Side-chain swaps in a minibinder against a RidA family protein

The target, a RidA family protein from Bacteroidota: MEISQIKITPDAYEPFHLAQGHRVGDLLFISGQTAIRDDGKLIGIGDFDAQAQKAFENLDKVLKAGGSSLKNVVKVTIMLRDMGNFNKIVKLRSKYFTAPYPADTIFEVSTLFSPDALIEIEAVAVADEVADWKK

The starting binder, 94 residues long: GLTSEEVYKILDELLPMLKEMIEERYGSIDNMSEDDMKKVVREILPKFKEKFKGDKHADQHIFQFGMMFFGMFPPESQEKATQFVQVMPAVYNQ

Predicted complex (target, then binder):
Amino acid sequence: MEISQIKITPDAYEPFHLAQGHRVGDLLFISGQTAIRDDGKLIGIGDFDAQAQKAFENLDKVLKAGGSSLKNVVKVTIMLRDMGNFNKIVKLRSKYFTAPYPADTIFEVSTLFSPDALIEIEAVAVADEVADWKK
Amino acid sequence: GLTSEEVYKILDELLPMLKEMIEERYGSIDNMSEDDMKKVVREILPKFKEKFKGDKHADQHIFQFGMMFFGMFPPESQEKATQFVQVMPAVYNQ
Repeated sequence: MEISQIKITPDAYEPFHLAQGHRVGDLLFISGQTAIRDDGKLIGIGDFDAQAQKAFENLDKVLKAGGSSLKNVVKVTIMLRDMGNFNKIVKLRSKYFTAPYPADTIFEVSTLFSPDALIEIEAVAVADEVADWKK
Repeated sequence: GLTSEEVYKILDELLPMLKEMIEERYGSIDNMSEDDMKKVVREILPKFKEKFKGDKHADQHIFQFGMMFFGMFPPESQEKATQFVQVMPAVYNQ
């Protein structure tokens, strides 16, 4: 079974001894993504919508680097600072995913890597070249 | 504690100061040994700790500081920037 690290450049996670993700055969395991730019700076301070959009964009970037995409995500974990944003998450799921939707765990946390990070999204996906479950 | 605006003002002040210290003393981060990095970190982290004294999120701000520091360098210097960021926790916890 082939295991390879998903590589992006620059990789702001590398100095902290974690990978952006790994591909294990046809599965991708993607580290939680937040609203950071390539230069490591968190954006959208106090702005949930801006941070959610950036976090999903970062997730898609890592998925594509591993040979997958948002359409082939099968499991997500969504961490929020404030569950009051749950209705926004329901809308974001319909925006970035399609039926059948990923299996999902969502919960509230007291903090993320920065106290100003509002959302983090972790995913497991299947590689595009073998996935054929979406219509 | 500090507001988010105050935190990022402090980070935006300290990062250029650190980069200037490196450039003035060594010319480039690429010229630094690990021991050189430890020396510079020992000088800057007390300033960091004083600026964030009493802030319950001070330890988290060091991670944001490290990510932003790494991001200041071009790809050819990223190995050295990574080494520099990895020295910070060892010195910070002393």

The site lies in the target's loops: T9 to H17, D39 to I45, and T111 to D116. The binder meets it mainly with helices 3 and 4, helped by helix 1. All structures and binding effects here are model predictions, and experiments might show otherwise. Each variant is built on the running best and compared with it. Swaps always name binder residues.

1. Binder Q60, in helix 3, hydrogen-bonds to target T111 and the L112 backbone and rests against P115. Is the Q60→N variant predicted to bind worse than the running best? Prediction: Yes, worse, so the starting design stays. The model cannot place the variant with confidence. Asparagine keeps the amide but is one carbon shorter, probably too short to reach the same partners.

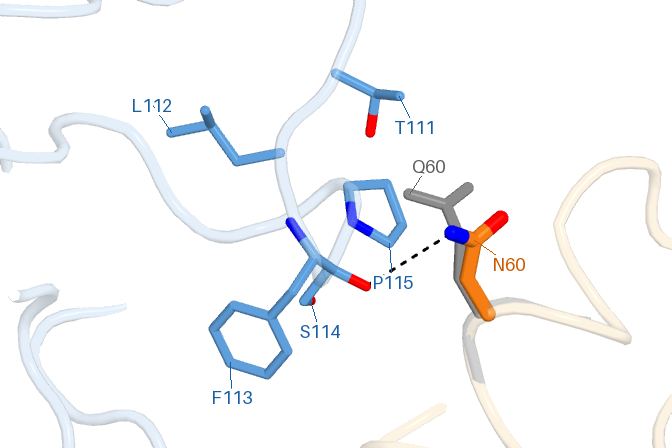
Q60→N beside target T111 to P115, with the old side chain gray, the new one orange and target residues blue. These views use one predicted model apiece and draw its polar contacts as dashes; only those that persist from model to model count as bonds in the text.

2. In helix 3, binder F63 touches target F16, while M67 lies against F16, I36, G40 and F113. Do F63→L and M67→L make this a weaker binder? Prediction: No, a stronger one, and both swaps are kept. L63 still meets F16, L67 trades I36 for A12, and binder Q60 now also touches F113. Compact leucines may suit this hydrophobic patch, though neither swap can be credited alone.

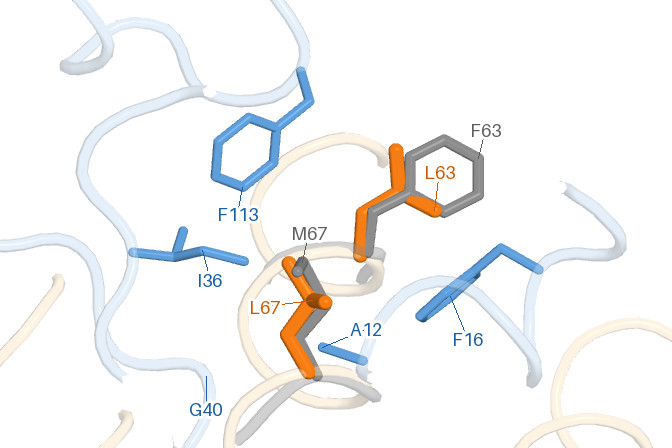
F63→L and M67→L with target A12, F16, I36, G40 and F113.

3. Binder G66, in helix 3, grazes target F16, and Q78, in helix 4, contacts P10. What do G66→F and Q78→T do to complex formation? Prediction: It is strongly disfavoured, and both swaps are dropped. No reliable placement emerges. A phenyl ring may not fit where glycine sat, but the shorter threonine could also be responsible.

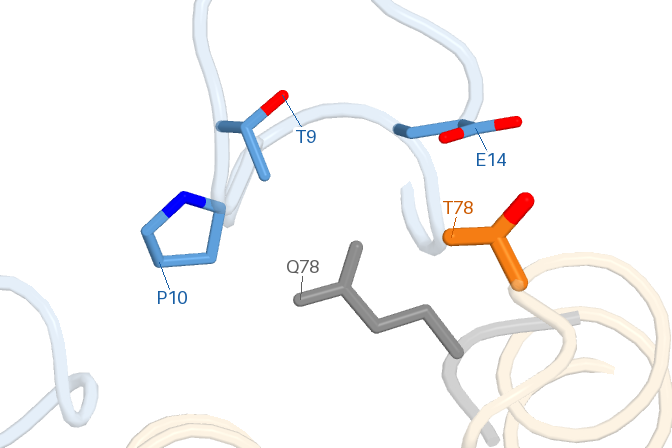
Q78→T, laid onto the earlier design's pose, near target T9, P10 and E14.

4. Binder L63 touches target F16, and Q78 touches P10. Do L63→I and Q78→H strengthen the binder's hold? Prediction: Yes, and this becomes the running best. I63 reaches F113 as well as F16, and H78 stays on P10. Binder Q60 adds contact with S114, and Q64 gains a hydrogen bond to the L42 backbone. Isoleucine's branching may fit the two rings better, although histidine's share is unknown.

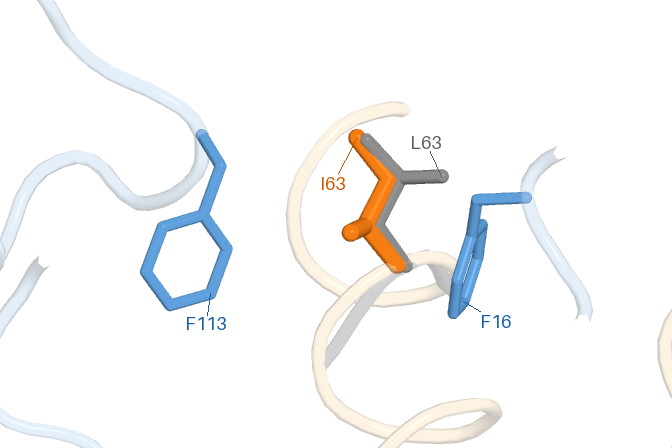
L63→I beside target F16 and F113.

5. Binder D12, in helix 1, only brushes target K41, and G71, in helix 3, only brushes D39. How do D12→F and G71→I change binding? Prediction: They erode it badly, and neither is kept. The variant's position on the target is uncertain. Both swaps add hydrophobic bulk beside charged residues, and one removes a negative charge near a lysine; either could hurt.

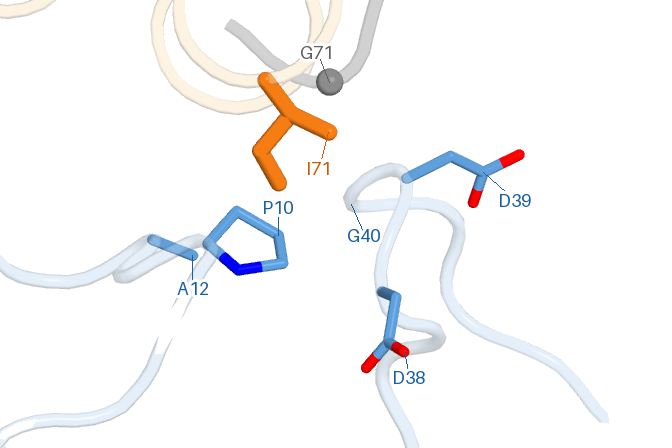
G71→I near target P10, A12, D38, D39 and G40.

6. Binder Q60 hydrogen-bonds to target T111 and L112 and contacts F113, S114 and P115, while L67 touches A12, F16, G40 and F113. Is the variant with Q60→N and L67→M a worse binder than the running best? Prediction: Yes, it is worse, and is set aside. N60 still touches P115, but bonds to the F113 backbone in place of T111 and L112. M67 exchanges A12 for Y13 and I36. Since Q60→N also lost on its own, the shortened amide is the likelier cause.

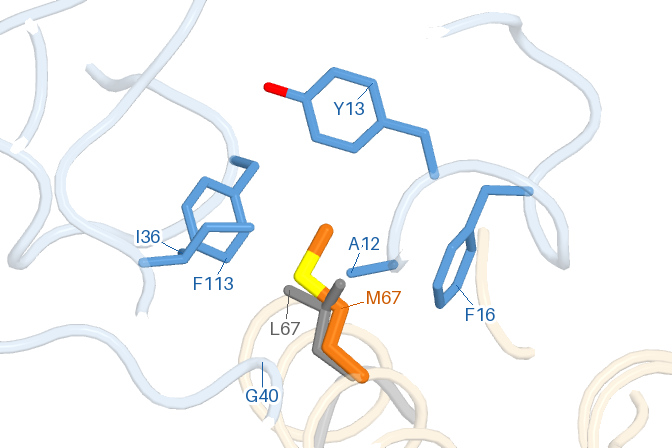
L67→M among target A12, Y13, F16, I36, G40 and F113.

7. Binder F70, in helix 3, lies against target D11, A12 and P15, while P89, in helix 4, makes no lasting contact. Do F70→Y and P89→M weaken binding? Prediction: No, they strengthen it, and both carry forward. Y70 keeps the ring's contacts and adds a hydrogen bond to the D11 backbone, and M89 reaches F16. Replacing proline may also steady the helix. Either swap could account for the gain.

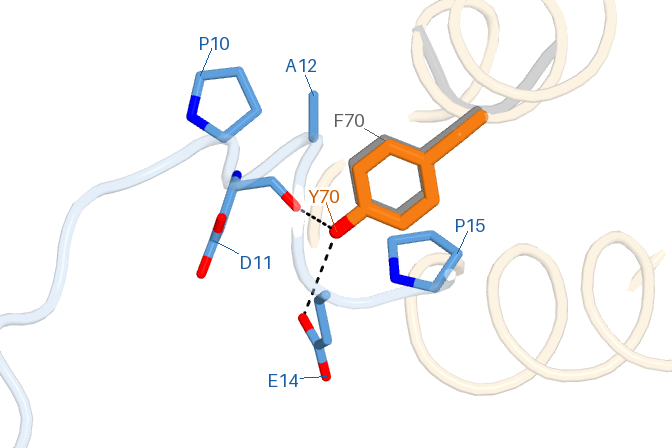
F70→Y beside target P10, D11, A12, E14 and P15.

8. Binder Q64, in helix 3, hydrogen-bonds to the backbone of target G40 and L42, and L67 sits among A12, F16, G40 and F113. What do Q64→A and L67→E mean for complex formation? Prediction: It is heavily disfavoured, so the running best stands. The model finds no dependable arrangement. Alanine cannot make those bonds, and glutamate brings charge into a nonpolar patch, so both are plausible causes.

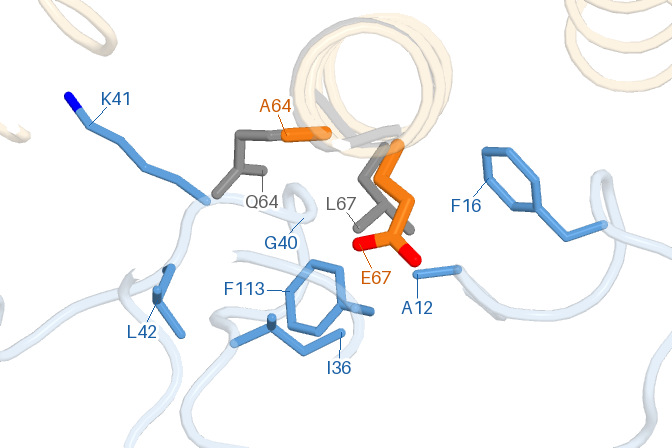
Q64→A and L67→E with target A12, F16, I36, G40, K41, L42 and F113.

9. Binder S4, in helix 1, hydrogen-bonds to target D116, and L67 covers the patch around F16 and F113. Do S4→F and L67→N tighten the hold? Prediction: No, binding gets much weaker, and both are discarded. The docking is too uncertain to show contacts. Phenylalanine has no hydroxyl to offer D116, and asparagine, though uncharged, is probably too polar for the aromatic patch.

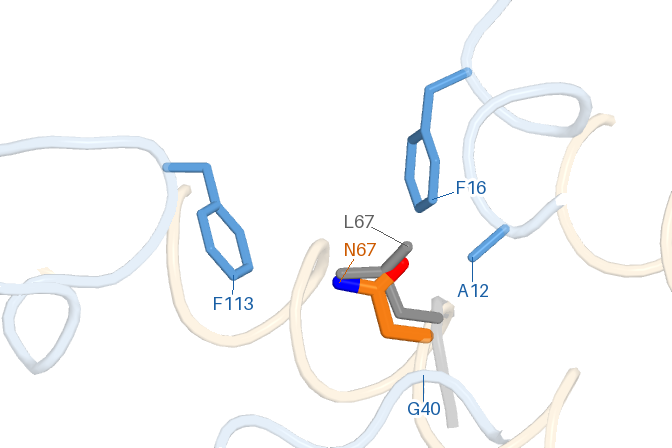
L67→N among target A12, F16, G40 and F113.

10. Binder D12 lightly touches target K41, and I63 meets F16 and F113. How do D12→A and I63→L affect binding? Prediction: They erode it sharply, and neither stays. A12 of the binder has no steady contact, binder Y8 loses its touch on K41, and L63 meets both rings. These small changes hardly explain so large a drop. The aspartate's charge or isoleucine's shape may matter more than the contacts suggest.

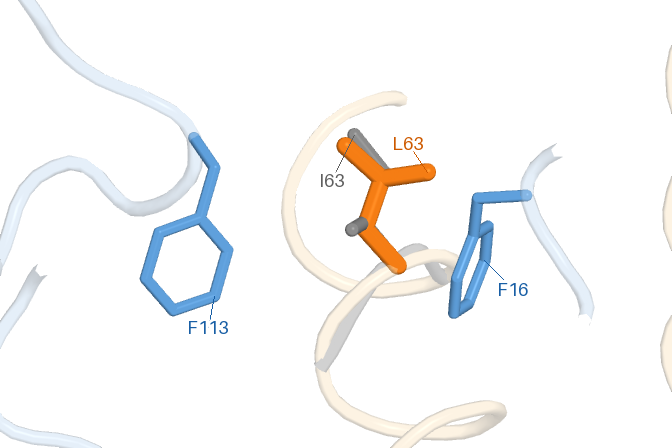
I63→L next to target F16 and F113.

11. Binder V85, in helix 4, rests on target P15 and F16. Does the V85→E variant bind worse than the running best? Prediction: Yes, worse, so valine stays. E85 touches the same residues, but binder M89 loses F16. A carboxylate probably pays to shed water against these nonpolar rings, and it may disturb its neighbour.

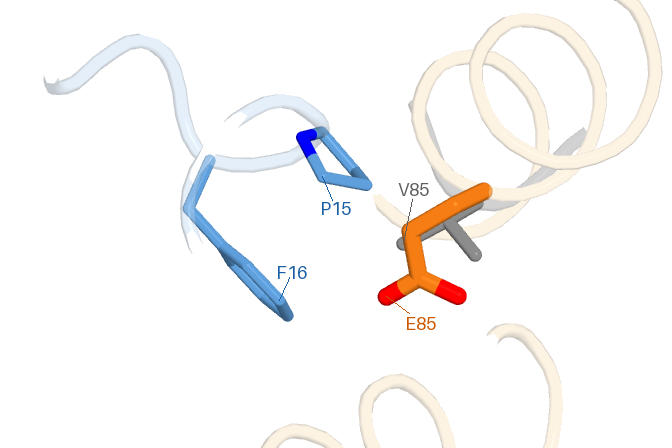
V85→E against target P15 and F16.

12. Binder S4 hydrogen-bonds to target D116, and I63 lies against F16 and F113. Do S4→V and I63→E make a weaker binder? Prediction: Yes, far weaker, and both are dropped. No trustworthy complex is modelled. Valine cannot replace serine's hydrogen bond, and glutamate would put charge against aromatic rings; their effects cannot be separated here.

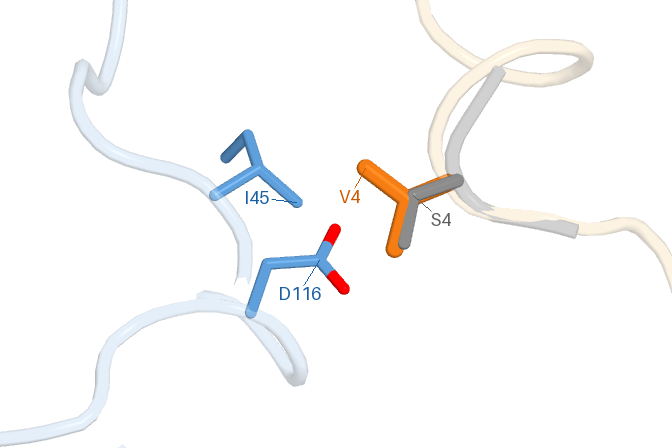
S4→V near target I45 and D116.

13. Binder M68, in helix 3, lies along target K41. What does M68→H do to complex formation? Prediction: It is strongly disfavoured, and methionine remains. H68 still touches K41, but other contacts go: binder Y8 with K41, Q60 with S114, and I63 with F113. The stiffer, more polar ring may shift how the binder sits.

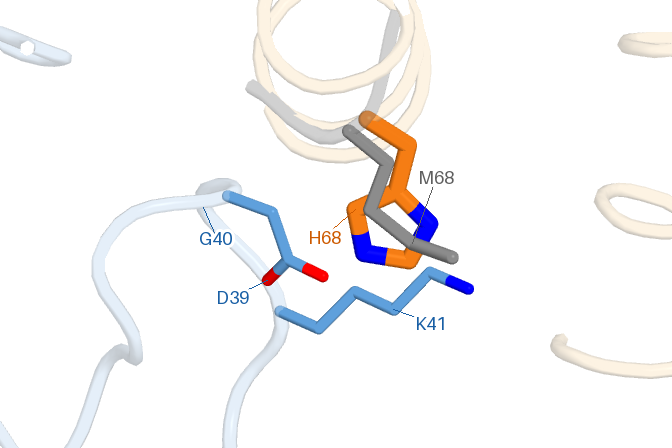
M68→H beside target D39, G40 and K41.

14. Binder H78 rests against target P10. Does H78→L strengthen the hold? Prediction: Yes, and leucine joins the running best. L78 keeps the P10 contact, while binder Y8 loses K41 and P75 loses T9. The gain therefore does not seem to come from extra contacts. More likely, a nonpolar side chain is a better match for proline's ring.

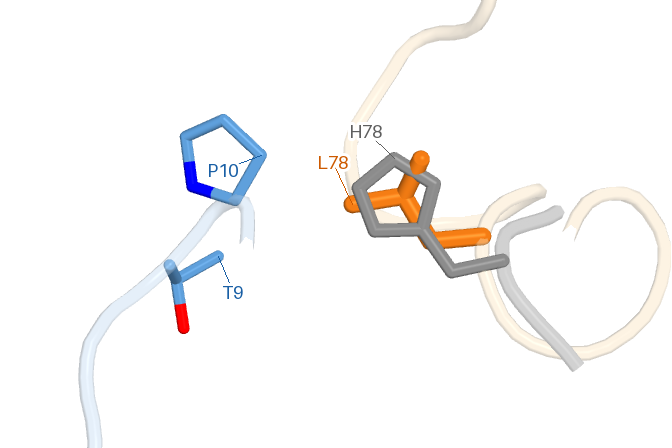
H78→L beside target T9 and P10.

15. Binder H61, in helix 3, touches target P115, and M68 touches K41. How do H61→Y and M68→H change binding? Prediction: They leave it about as is, and the running best stays. Both new residues keep the old partners. Binder Q64 gives up its G40 and L42 bonds to touch and hydrogen-bond to S114, Y8 bonds to D116, and I63 loses F113. M68→H alone was costly, so Y61 may compensate, though L78 is also new since then.

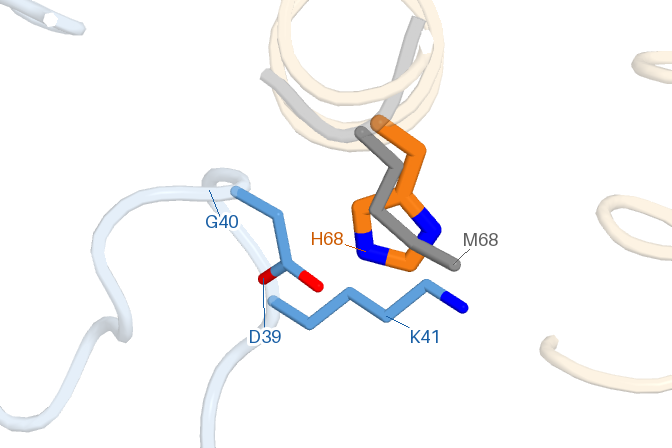
M68→H in this variant, near target D39, G40 and K41.

16. Binder Y70 hydrogen-bonds to the target's D11 backbone and lies against D11, A12 and P15. Is the Y70→D variant worse at binding than the running best? Prediction: Yes, much worse, so tyrosine stays. D70 only skims D11 and P15. Losing the ring and its hydroxyl probably leaves the loop uncovered, and the new negative charge may repel D11.

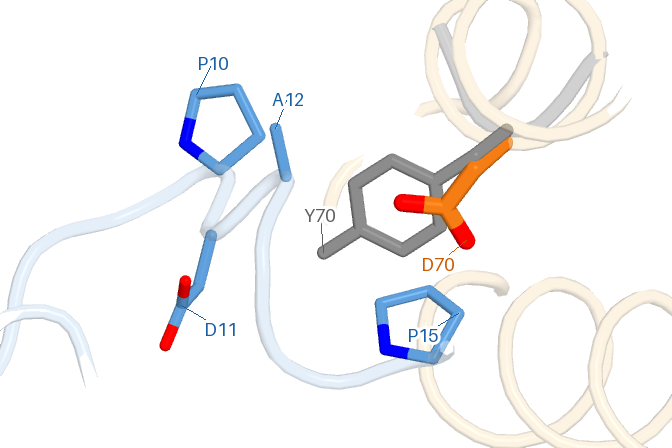
Y70→D near target P10, D11, A12 and P15.

The overall best is the design from variant 14: GLTSEEVYKILDELLPMLKEMIEERYGSIDNMSEDDMKKVVREILPKFKEKFKGDKHADQHIIQFGLMFYGMFPPESLEKATQFVQVMMAVYNQ

It differs from the start by F63→I, M67→L, F70→Y, Q78→L and P89→M. It is predicted to bind far better, with a confidently modelled interface.

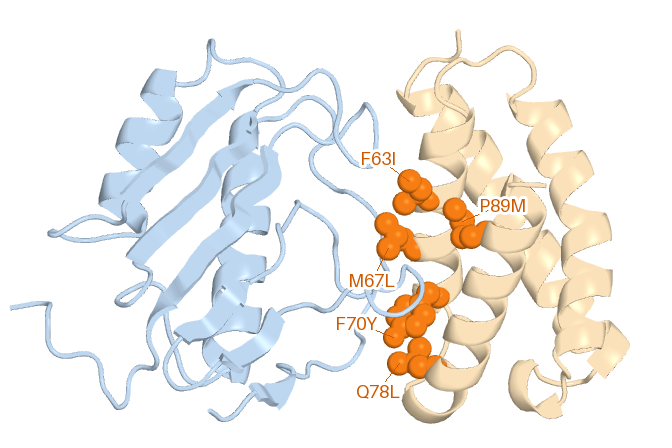
The final complex, with the target pale blue, the binder pale orange and side chains that differ from the start as orange spheres.

What does this target want from a binder? The predictions favour nonpolar cover for its exposed rings: binder I63 and L67 on target F16 and F113, V85 on P15 and F16, M89 on F16, and L78 on P10. At binder position 70 they favour an aromatic ring, with tyrosine also bonding to the D11 backbone. Of these choices, single swaps support V85, L78 and Y70; the others were tested only in pairs.

Around that core, the predictions favour polar groups with the right reach, most clearly binder Q60 for target T111 and L112. The best design also keeps binder Q64 bonded to the G40 and L42 backbone, S4 to D116, and the untested Q86 to H17. Methionine is the safer choice at 68, beside target K41.

The predictions argue against acidic residues at binder positions 70 and 85, and against shortening Q60. Less certainly, since the swaps came in pairs, they discourage charged or polar residues at 63 and 67, bulk in place of G66 or G71, and replacing S4, D12 or Q64.